Side-chain swaps in a minibinder against a stress-response A/B barrel protein

The target was a stress-response A/B barrel domain-containing protein from Actinomycetes, or possibly one domain of it.

Target sequence: MFRHVVMFTWTEAATEDQKTEVATRLRELPAVIGELRDYVVGADAGINEGNYDFAVVADFDSPEDYLVYRDHPTHRAVIAEFIAPIVASRAAVQYAF

Starting binder sequence: SAEREARKKAKKKLLKLFDEMAEENGLENVTKGDVQHIHNSIDLLLEDSPSPEEAEKAFLKVLAQDAKDIKEREAAEKAAAQ

Computed backbone of the complex, before any changes:
């Protein structure tokens, strides 16, 4: 199994509608990207200060299946149309398990 | 590596597009937050786009929104200072 974890912070200009749209569009990806074995996304709960704003956890059978997801046109469209316009910072880690 | 250098070169071009947009729109107060957003937007688009040309196309849309957002912020700051 291969896991891709990414976290974002959003810009101060980002609206709640823009943030919600990111979650909505990402949650549609499992229906069109069969390589996604498990896919969980969500906004930070707001309990602790200093956390990132949003997280994605994506599981694949292999690093090669992650590359299919990365390069998938529907995933690229979500990045370009909904994430890139509001991203402030990004952190990621990927590992086999 | 050649791939890392090509991405660096592509990123430098996209950063220049931001500079040109800021100049054309007379933006006076580009913040560290604006710069952080621009760098991370570029990095995402270059990683995920099929070509530098597709990344540029998508980035021009990001810049159009940024120009609007920064101009609105500057206008609001001017109004609040009066």
């Amino acid at each position: 199994m291969f896991r891709h974890v990414v976290m974002f912070t959003w810009t101060e200009a980002a609206t709640e509608d823009q943030k919600t749209e990111v979650a909505t569009r990402l949650r549609e990806l499992p229906a069109v990207i069969g390589e996604l074995r498990d896919y969980v996304v969500g906004a930070d709960a707001g309990i602790n200060e200093g956390n990132y704003d949003f997280a994605v956890v994506a599981d694949f059978d292999s690093p090669e299946d992650y590359l299919v997801y990365r390069d998938h046109p529907t995933h690229r469209a979500v990045i370009a149309e909904f994430i890139a316009p509001i991203v402030a910072s990004r952190a990621a880690v990927q590992y086999a398990f | 590596s050649a791939e890392r250098e090509a991405r660096k070169k592509a990123k430098k071009k996209l950063l220049k597009l931001f500079d040109e947009m800021a100049e054309e729109n007379g933006l006076e107060n580009v913040t560290k937050g604006d710069v952080q957003h621009i760098h991370n937007s570029i990095d995402l688009l270059l990683e995920d786009s099929p070509s530098p040309e597709e990344a540029e196309k998508a980035f021009l849309k990001v810049l159009a929104q940024d120009a609007k957002d920064i101009k609105e912020r500057e206008a609001a700051e001017k109004a609040a200072a009066q």

All structures and binding effects described here were predicted by computation, not measured.

Trial 1. The p.Asp19Glu variant was compared with the starting design, which served as the first template; the predicted effect was inconsequential. Neither acidic side chain, on binder helix 1, made steady contact with the target, so the extra length probably had nothing to reach. The swap was not kept.

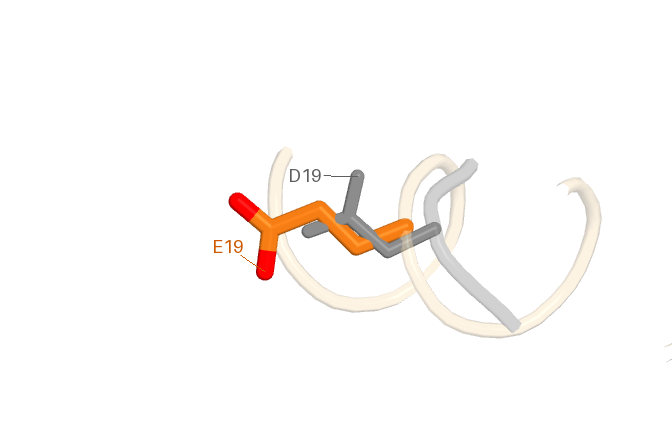
Close-up of p.Asp19Glu, with the old side chain gray and the new one orange; target residues, otherwise blue, are too distant to appear. The close-ups each come from a single predicted structure, whose polar contacts are dashed; the discussion ignores those that don't recur across predictions.

Trial 2. In the presence of p.Ser49Glu, modelled binding appeared unaffected. In the binder loop between helices 2 and 3, serine and glutamate alike only grazed target Arg76. A nearby opposite charge was not enough to produce a salt bridge, and the template stood.

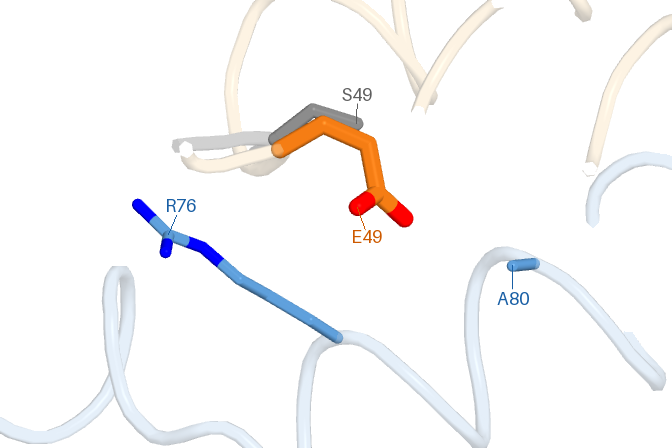
The p.Ser49Glu swap with target Arg76 and Ala80.

Trial 3. According to the prediction, the p.Pro50Ala variant bound better than the template. In the binder loop, Pro50 had rested against target Arg76, whereas alanine only brushed it. Reduced contact does not explain the gain, but removing the rigid proline ring may have let the loop settle more favorably. This variant became the template.

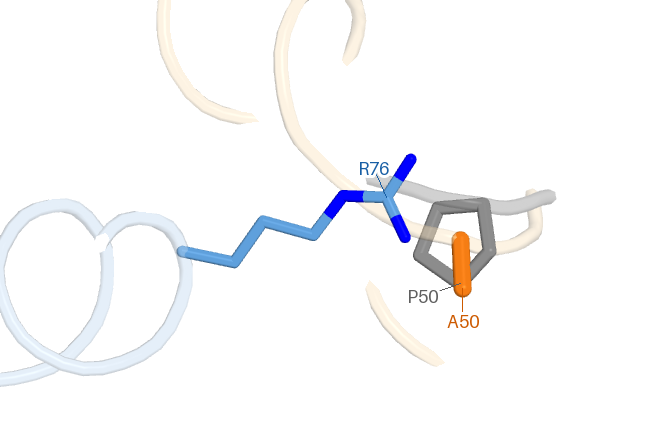
The p.Pro50Ala swap with target Arg76.

Trial 4. The predicted affinity conferred by p.Leu45Tyr/p.Ala50Leu trailed far behind that of the template. Leu45, on binder helix 2, had lain against target Ala80 and Ala84, with binder Ala50 skimming target Arg76. The variant could not be placed reliably on the target. Added bulk may have crowded a close fit, though neither swap could be blamed alone. Both were dropped.

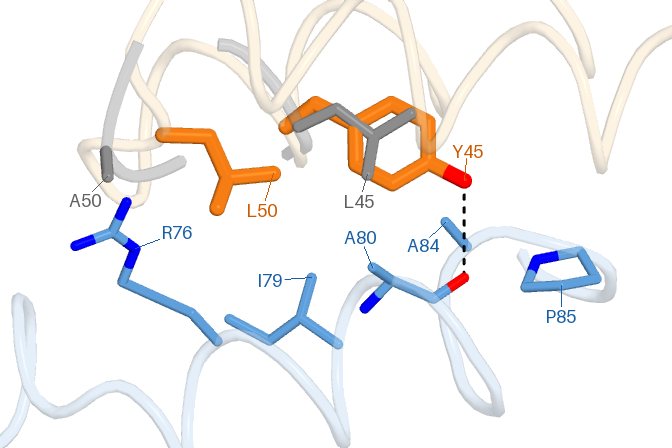
The p.Leu45Tyr/p.Ala50Leu swaps with target Arg76, Ala80 and Ala84.

Trial 5. For the p.Val62Asn variant, binding was predicted to deteriorate. Val62, on binder helix 3, had covered target Ala84 and Pro85, while asparagine reached only the proline. A polar amide probably suited this nonpolar patch less well, and valine stayed.

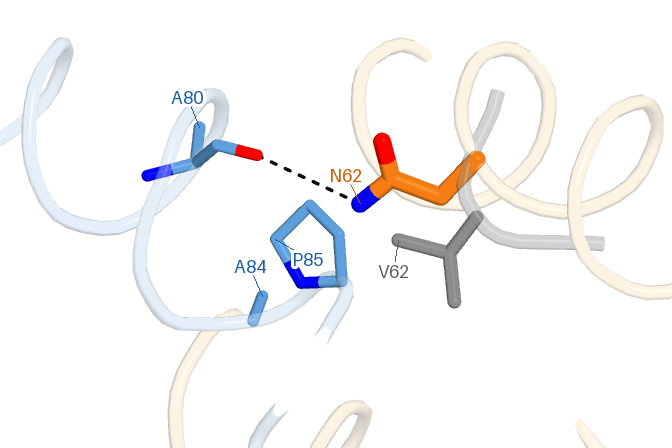
The p.Val62Asn swap with target Ala80, Ala84 and Pro85.

Trial 6. Modelled engagement of the target by the p.Asp48Asn variant intensified greatly. In the binder loop, Asp48 had touched target Ile79 and hydrogen-bonded through its own backbone to target Arg76. Asparagine retained only the Ile79 contact. Because the two side chains are similar in shape, shedding a charge beside a hydrophobic residue may have helped, although the contacts alone did not explain the gain. The swap entered the template.

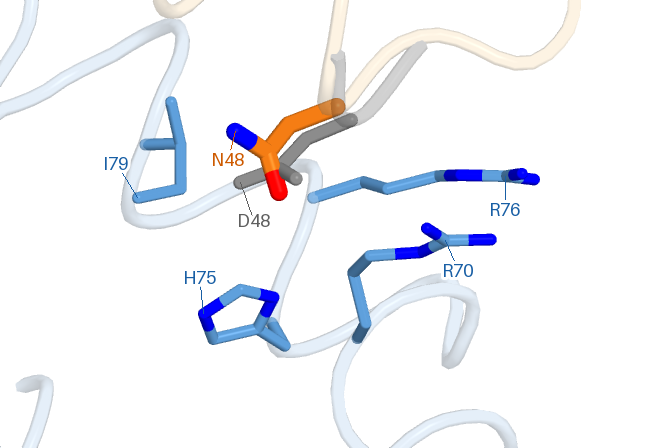
The p.Asp48Asn swap with target Arg70, His75, Arg76 and Ile79.

Trial 7. The p.Asn48Tyr/p.Val62Ile variant was assessed; the computed difference was negligible. Binder Tyr48 kept the contact with target Ile79, reached Arg70 and His75, and hydrogen-bonded to Arg90 and, through its own backbone, Arg76. Binder Ile62 covered target Ala84 and Pro85 as valine had. However, binder Ser41 lost its hydrogen bond to the target Ala84 backbone, and binder Asp69 left target Ala13. Gains and losses may have cancelled, and neither swap was kept.

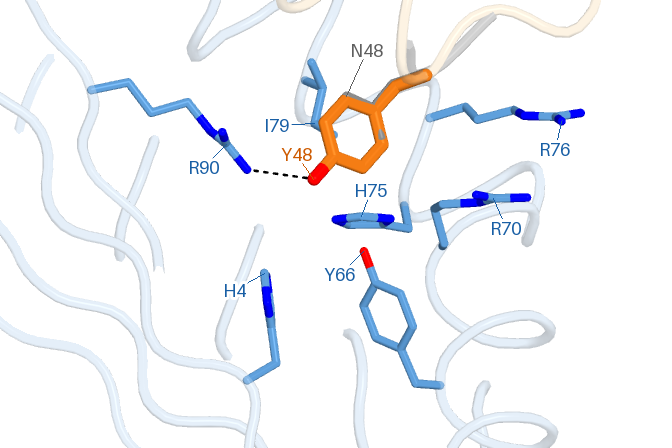
The p.Asn48Tyr swap with target Arg70, His75, Arg76, Ile79 and Arg90.

Trial 8. In the presence of p.Asn40Thr/p.Gln65Leu, predicted binding appeared enhanced. On binder helix 2, Thr40 preserved asparagine's contacts with target Val87 and Ala88, including the hydrogen bond to the Ala88 backbone, and added Ser89 along the target strand. On binder helix 3, Leu65 laid a nonpolar side chain against target Pro85, where glutamine had made no lasting contact. Binder Asp69 lost touch with target Ala13. Either swap could have contributed, and both joined the template.

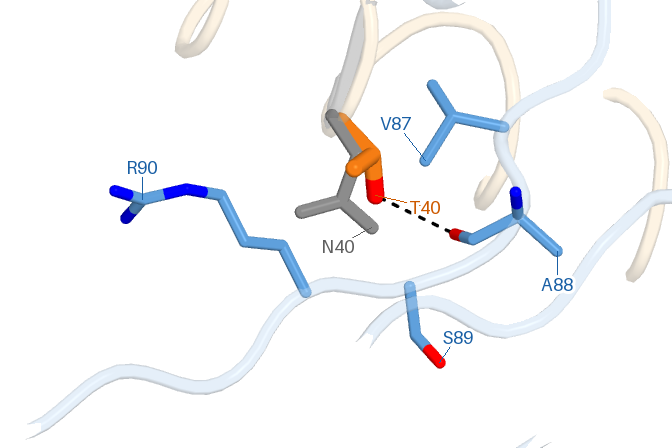
The p.Asn40Thr swap with target Val87, Ala88, Ser89 and Arg90.

Trial 9. According to the prediction, the p.Gln36His/p.Val62Asp variant bound far worse than the template. On binder helix 2, Gln36 had leaned on target Ala88; histidine instead hydrogen-bonded to that residue's backbone and to target Ser89. Binder Asp62 kept target Pro85 but lost Ala84, and binder Leu65 came away from Pro85. A charge on this nonpolar patch was a plausible cause, echoing trial 5, but histidine's share was unknown. Both swaps were discarded.

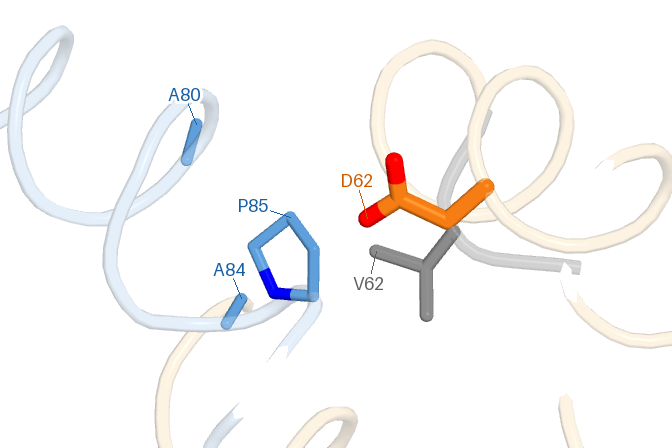
The p.Val62Asp swap with target Ala80, Ala84 and Pro85.

Trial 10. The computed affinity conferred by p.Leu65Ala roughly equalled that of the template. The shorter side chain on binder helix 3 no longer reached target Pro85, so that contact seemed dispensable. This pointed indirectly to binder Thr40 as the source of the gain in trial 8, although removing glutamine could also have mattered. The template kept leucine.

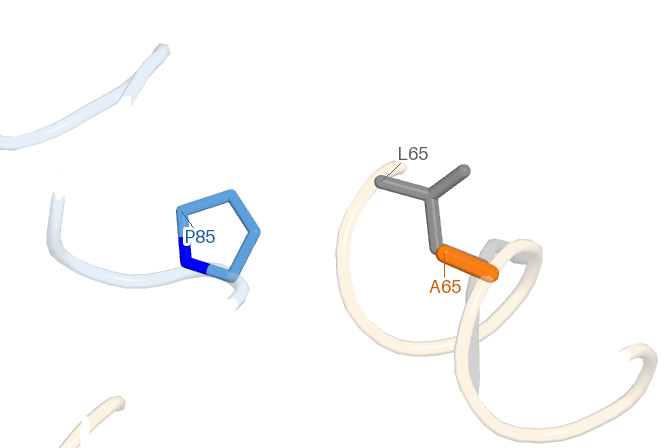
The p.Leu65Ala swap with target Pro85.

Trial 11. For the p.Leu44Ile variant, binding was expected to persist about unchanged. Leu44, on binder helix 2, had contacted target Phe8, Val87 and Arg90 in the starting design, but by now sat against Ile79 and Ile83 on a target helix. Isoleucine held both and added target Ala84. These hydrophobic isomers seemed interchangeable here, and leucine remained.

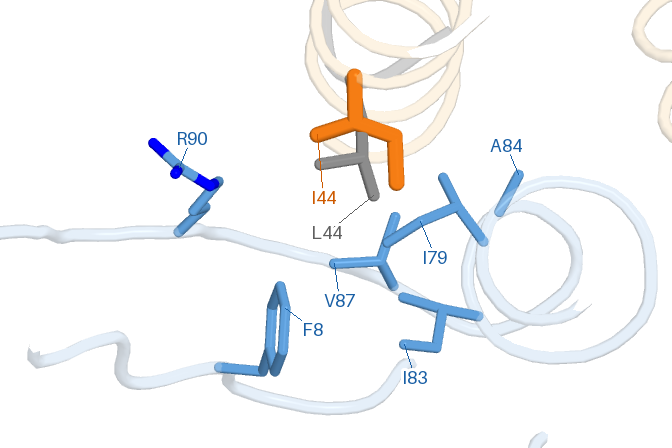
The p.Leu44Ile swap with target Ile79, Ile83 and Ala84.

Trial 12. Predicted engagement of the target by the p.Thr40Leu/p.Ser49Asp variant waned sharply. Binder Leu40 touched target Val87, Ser89 and Arg90 but, lacking a hydroxyl, lost the hydrogen bond to the Ala88 backbone, along with the packing there. Binder Asp49 bonded through its backbone to target Arg76, yet approached the like charge of target Asp71. Binder Gln36, Asn48 and Leu65 also lost their contacts, while Asp69 regained target Ala13. The missing bond, charge repulsion or both may have been responsible, and the pair was dropped.

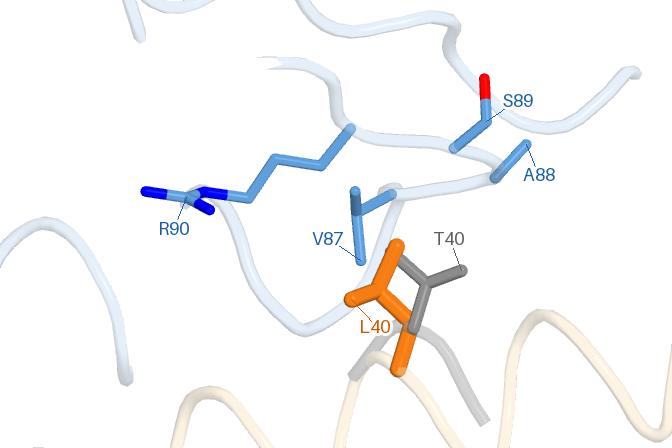
The p.Thr40Leu swap with target Val87, Ala88, Ser89 and Arg90.

Trial 13. The p.Glu54Asp variant was evaluated; its predicted effect was inconsequential. Neither side chain, on binder helix 3, touched the target consistently. A salt bridge appeared elsewhere, between binder Glu47 and target Arg70, without evident benefit. The template was unchanged.

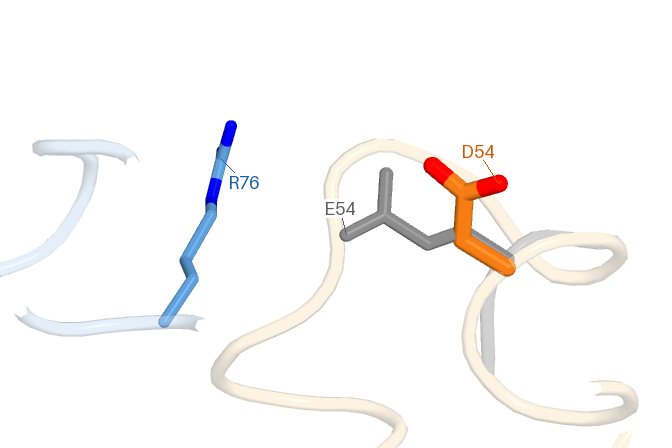
The p.Glu54Asp swap with target Arg76.

Trial 14. In the presence of p.Asn48Glu/p.Ala58Gly, modelled binding appeared greatly diminished. Binder Glu48 touched target Ile79 and bonded through its backbone to Arg76, as the original aspartate had. On binder helix 3, Gly58 gave up alanine's faint contact with target Ala80, while binder Asp69 regained target Ala13. A penalty for restoring the negative charge would fit trial 6, but glycine could also have loosened the helix. Neither swap was retained.

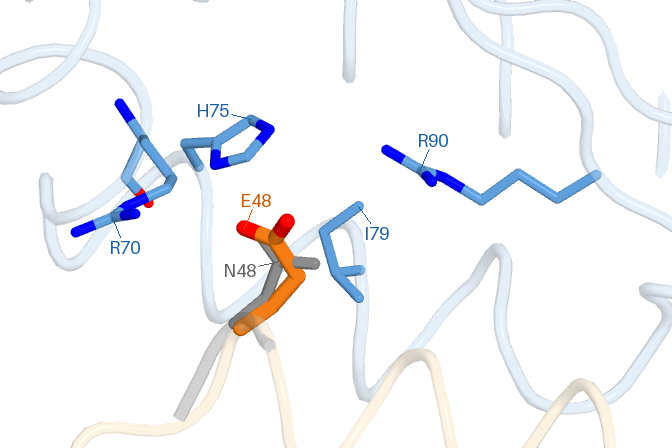
The p.Asn48Glu swap with target Arg70, His75, Ile79 and Arg90.

Trial 15. According to the prediction, the p.Ser41Lys variant bound worse than the template. Ser41, on binder helix 2, had nestled against target Ala84 and hydrogen-bonded to its backbone. Lysine instead bonded to the target Pro85 backbone and lay along Val87. Binder His37 lost its Pro85 contact and its bond to the Val87 backbone, and met target Ala88, which binder Gln36 left. Binder Asp69 regained target Ala13. The long side chain probably disturbed its neighbors' fit, and serine stayed.

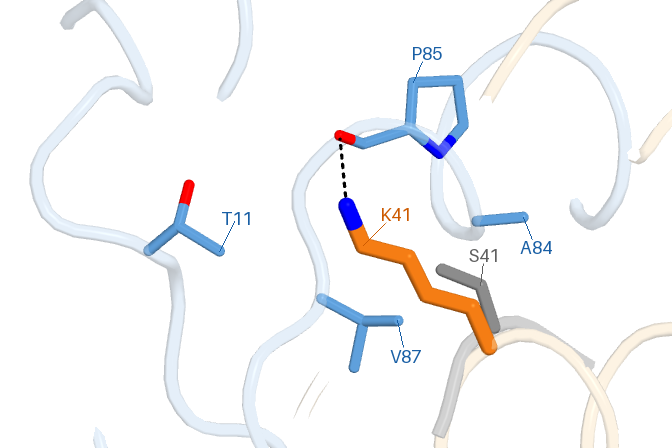
The p.Ser41Lys swap with target Thr11, Ala84, Pro85 and Val87.

Trial 16. The predicted affinity conferred by p.Ser41Thr/p.Ala58Leu trailed that of the template. Binder Thr41 preserved serine's contact and hydrogen bond with target Ala84, and binder Leu58 met target Ala80 more fully than alanine had. These contacts did not explain the decline, though extra bulk at either site may have strained the fit. Both swaps were set aside.

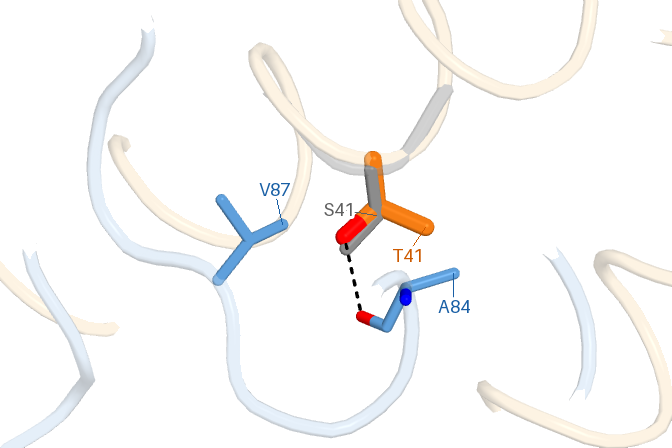
The p.Ser41Thr swap with target Ala84 and Val87.

Trial 17. For the p.Ser49Leu variant, binding was predicted to stay about the same. This binder loop residue exchanged a glancing contact with target Arg76 for packing against target Ala80, and the backbone of binder Asn48 gained a hydrogen bond to Arg76. As in trial 2, the position seemed to offer little to gain, and serine remained.

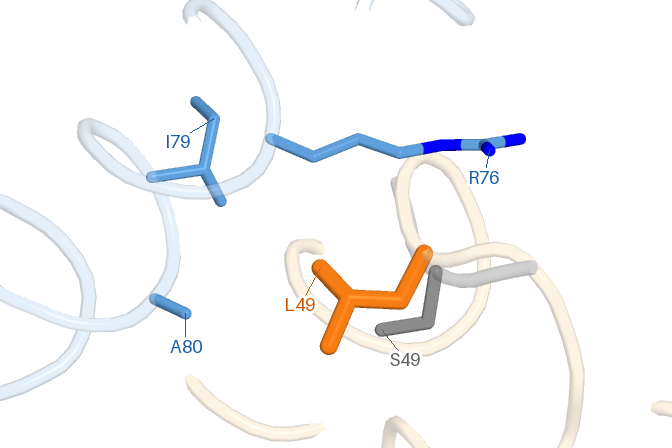
The p.Ser49Leu swap with target Arg76, Ile79 and Ala80.

Trial 18. Computed engagement of the target by the p.Leu44Lys variant waned severely. Binder Leu44 had rested against target Ile79 and Ile83, but with lysine no dependable bound arrangement emerged. Since isoleucine had been tolerated, the likely cause was the cost of burying a charge against these hydrophobic side chains. The swap was rejected.

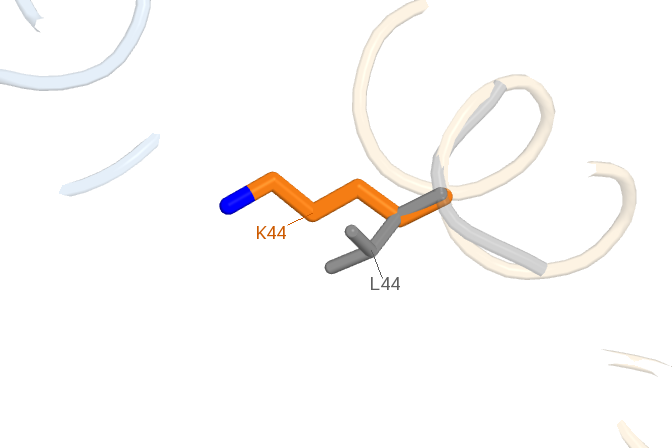
The p.Leu44Lys swap, with the old binder laid onto the new pose and no target residue near enough to draw.

The best design overall was the template established in trial 8. It carried p.Asn40Thr/p.Asp48Asn/p.Pro50Ala/p.Gln65Leu and was predicted to bind far better than the starting design, with a confidently modelled interface.

Final binder sequence: SAEREARKKAKKKLLKLFDEMAEENGLENVTKGDVQHIHTSIDLLLENSASPEEAEKAFLKVLALDAKDIKEREAAEKAAAQ

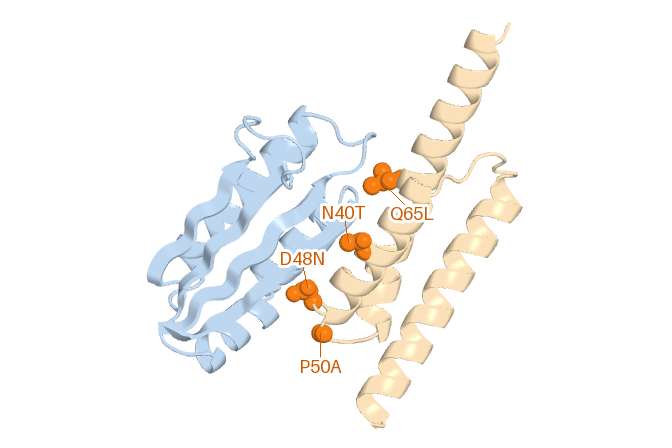
The whole final complex, with the target pale blue, the binder pale orange and the side chains that differ from the start as orange spheres.

The predictions favored a binder whose helix 2 hydrogen-bonded to the target backbone: binder His37 to Val87, Thr40 to Ala88 and Ser41 to Ala84. Small polar side chains suited binder positions 40 and 41, with threonine and serine in the best design. Nonpolar packing complemented these bonds, with leucine or isoleucine at binder position 44 against target Ile79 and Ile83, binder Leu45 against target Ala80 and Ala84, and a branched hydrophobic residue such as binder Val62 over target Ala84 and Pro85. In the binder loop, neutral Asn48 beside target Ile79 and alanine in place of Pro50 each improved predicted binding alone. Binder positions 19, 49, 54 and 65 tolerated the single swaps tried.

The predictions disfavored lysine at binder position 41 or 44, a polar residue at 62 and a negative charge at 48. Larger residues at binder positions 40, 45, 50 and 58, aspartate at 49 and glycine at 58 also warranted caution, although each was seen only in a paired swap. Extra contacts did not reliably improve predicted binding, particularly when an existing hydrogen bond to the target backbone was lost in exchange.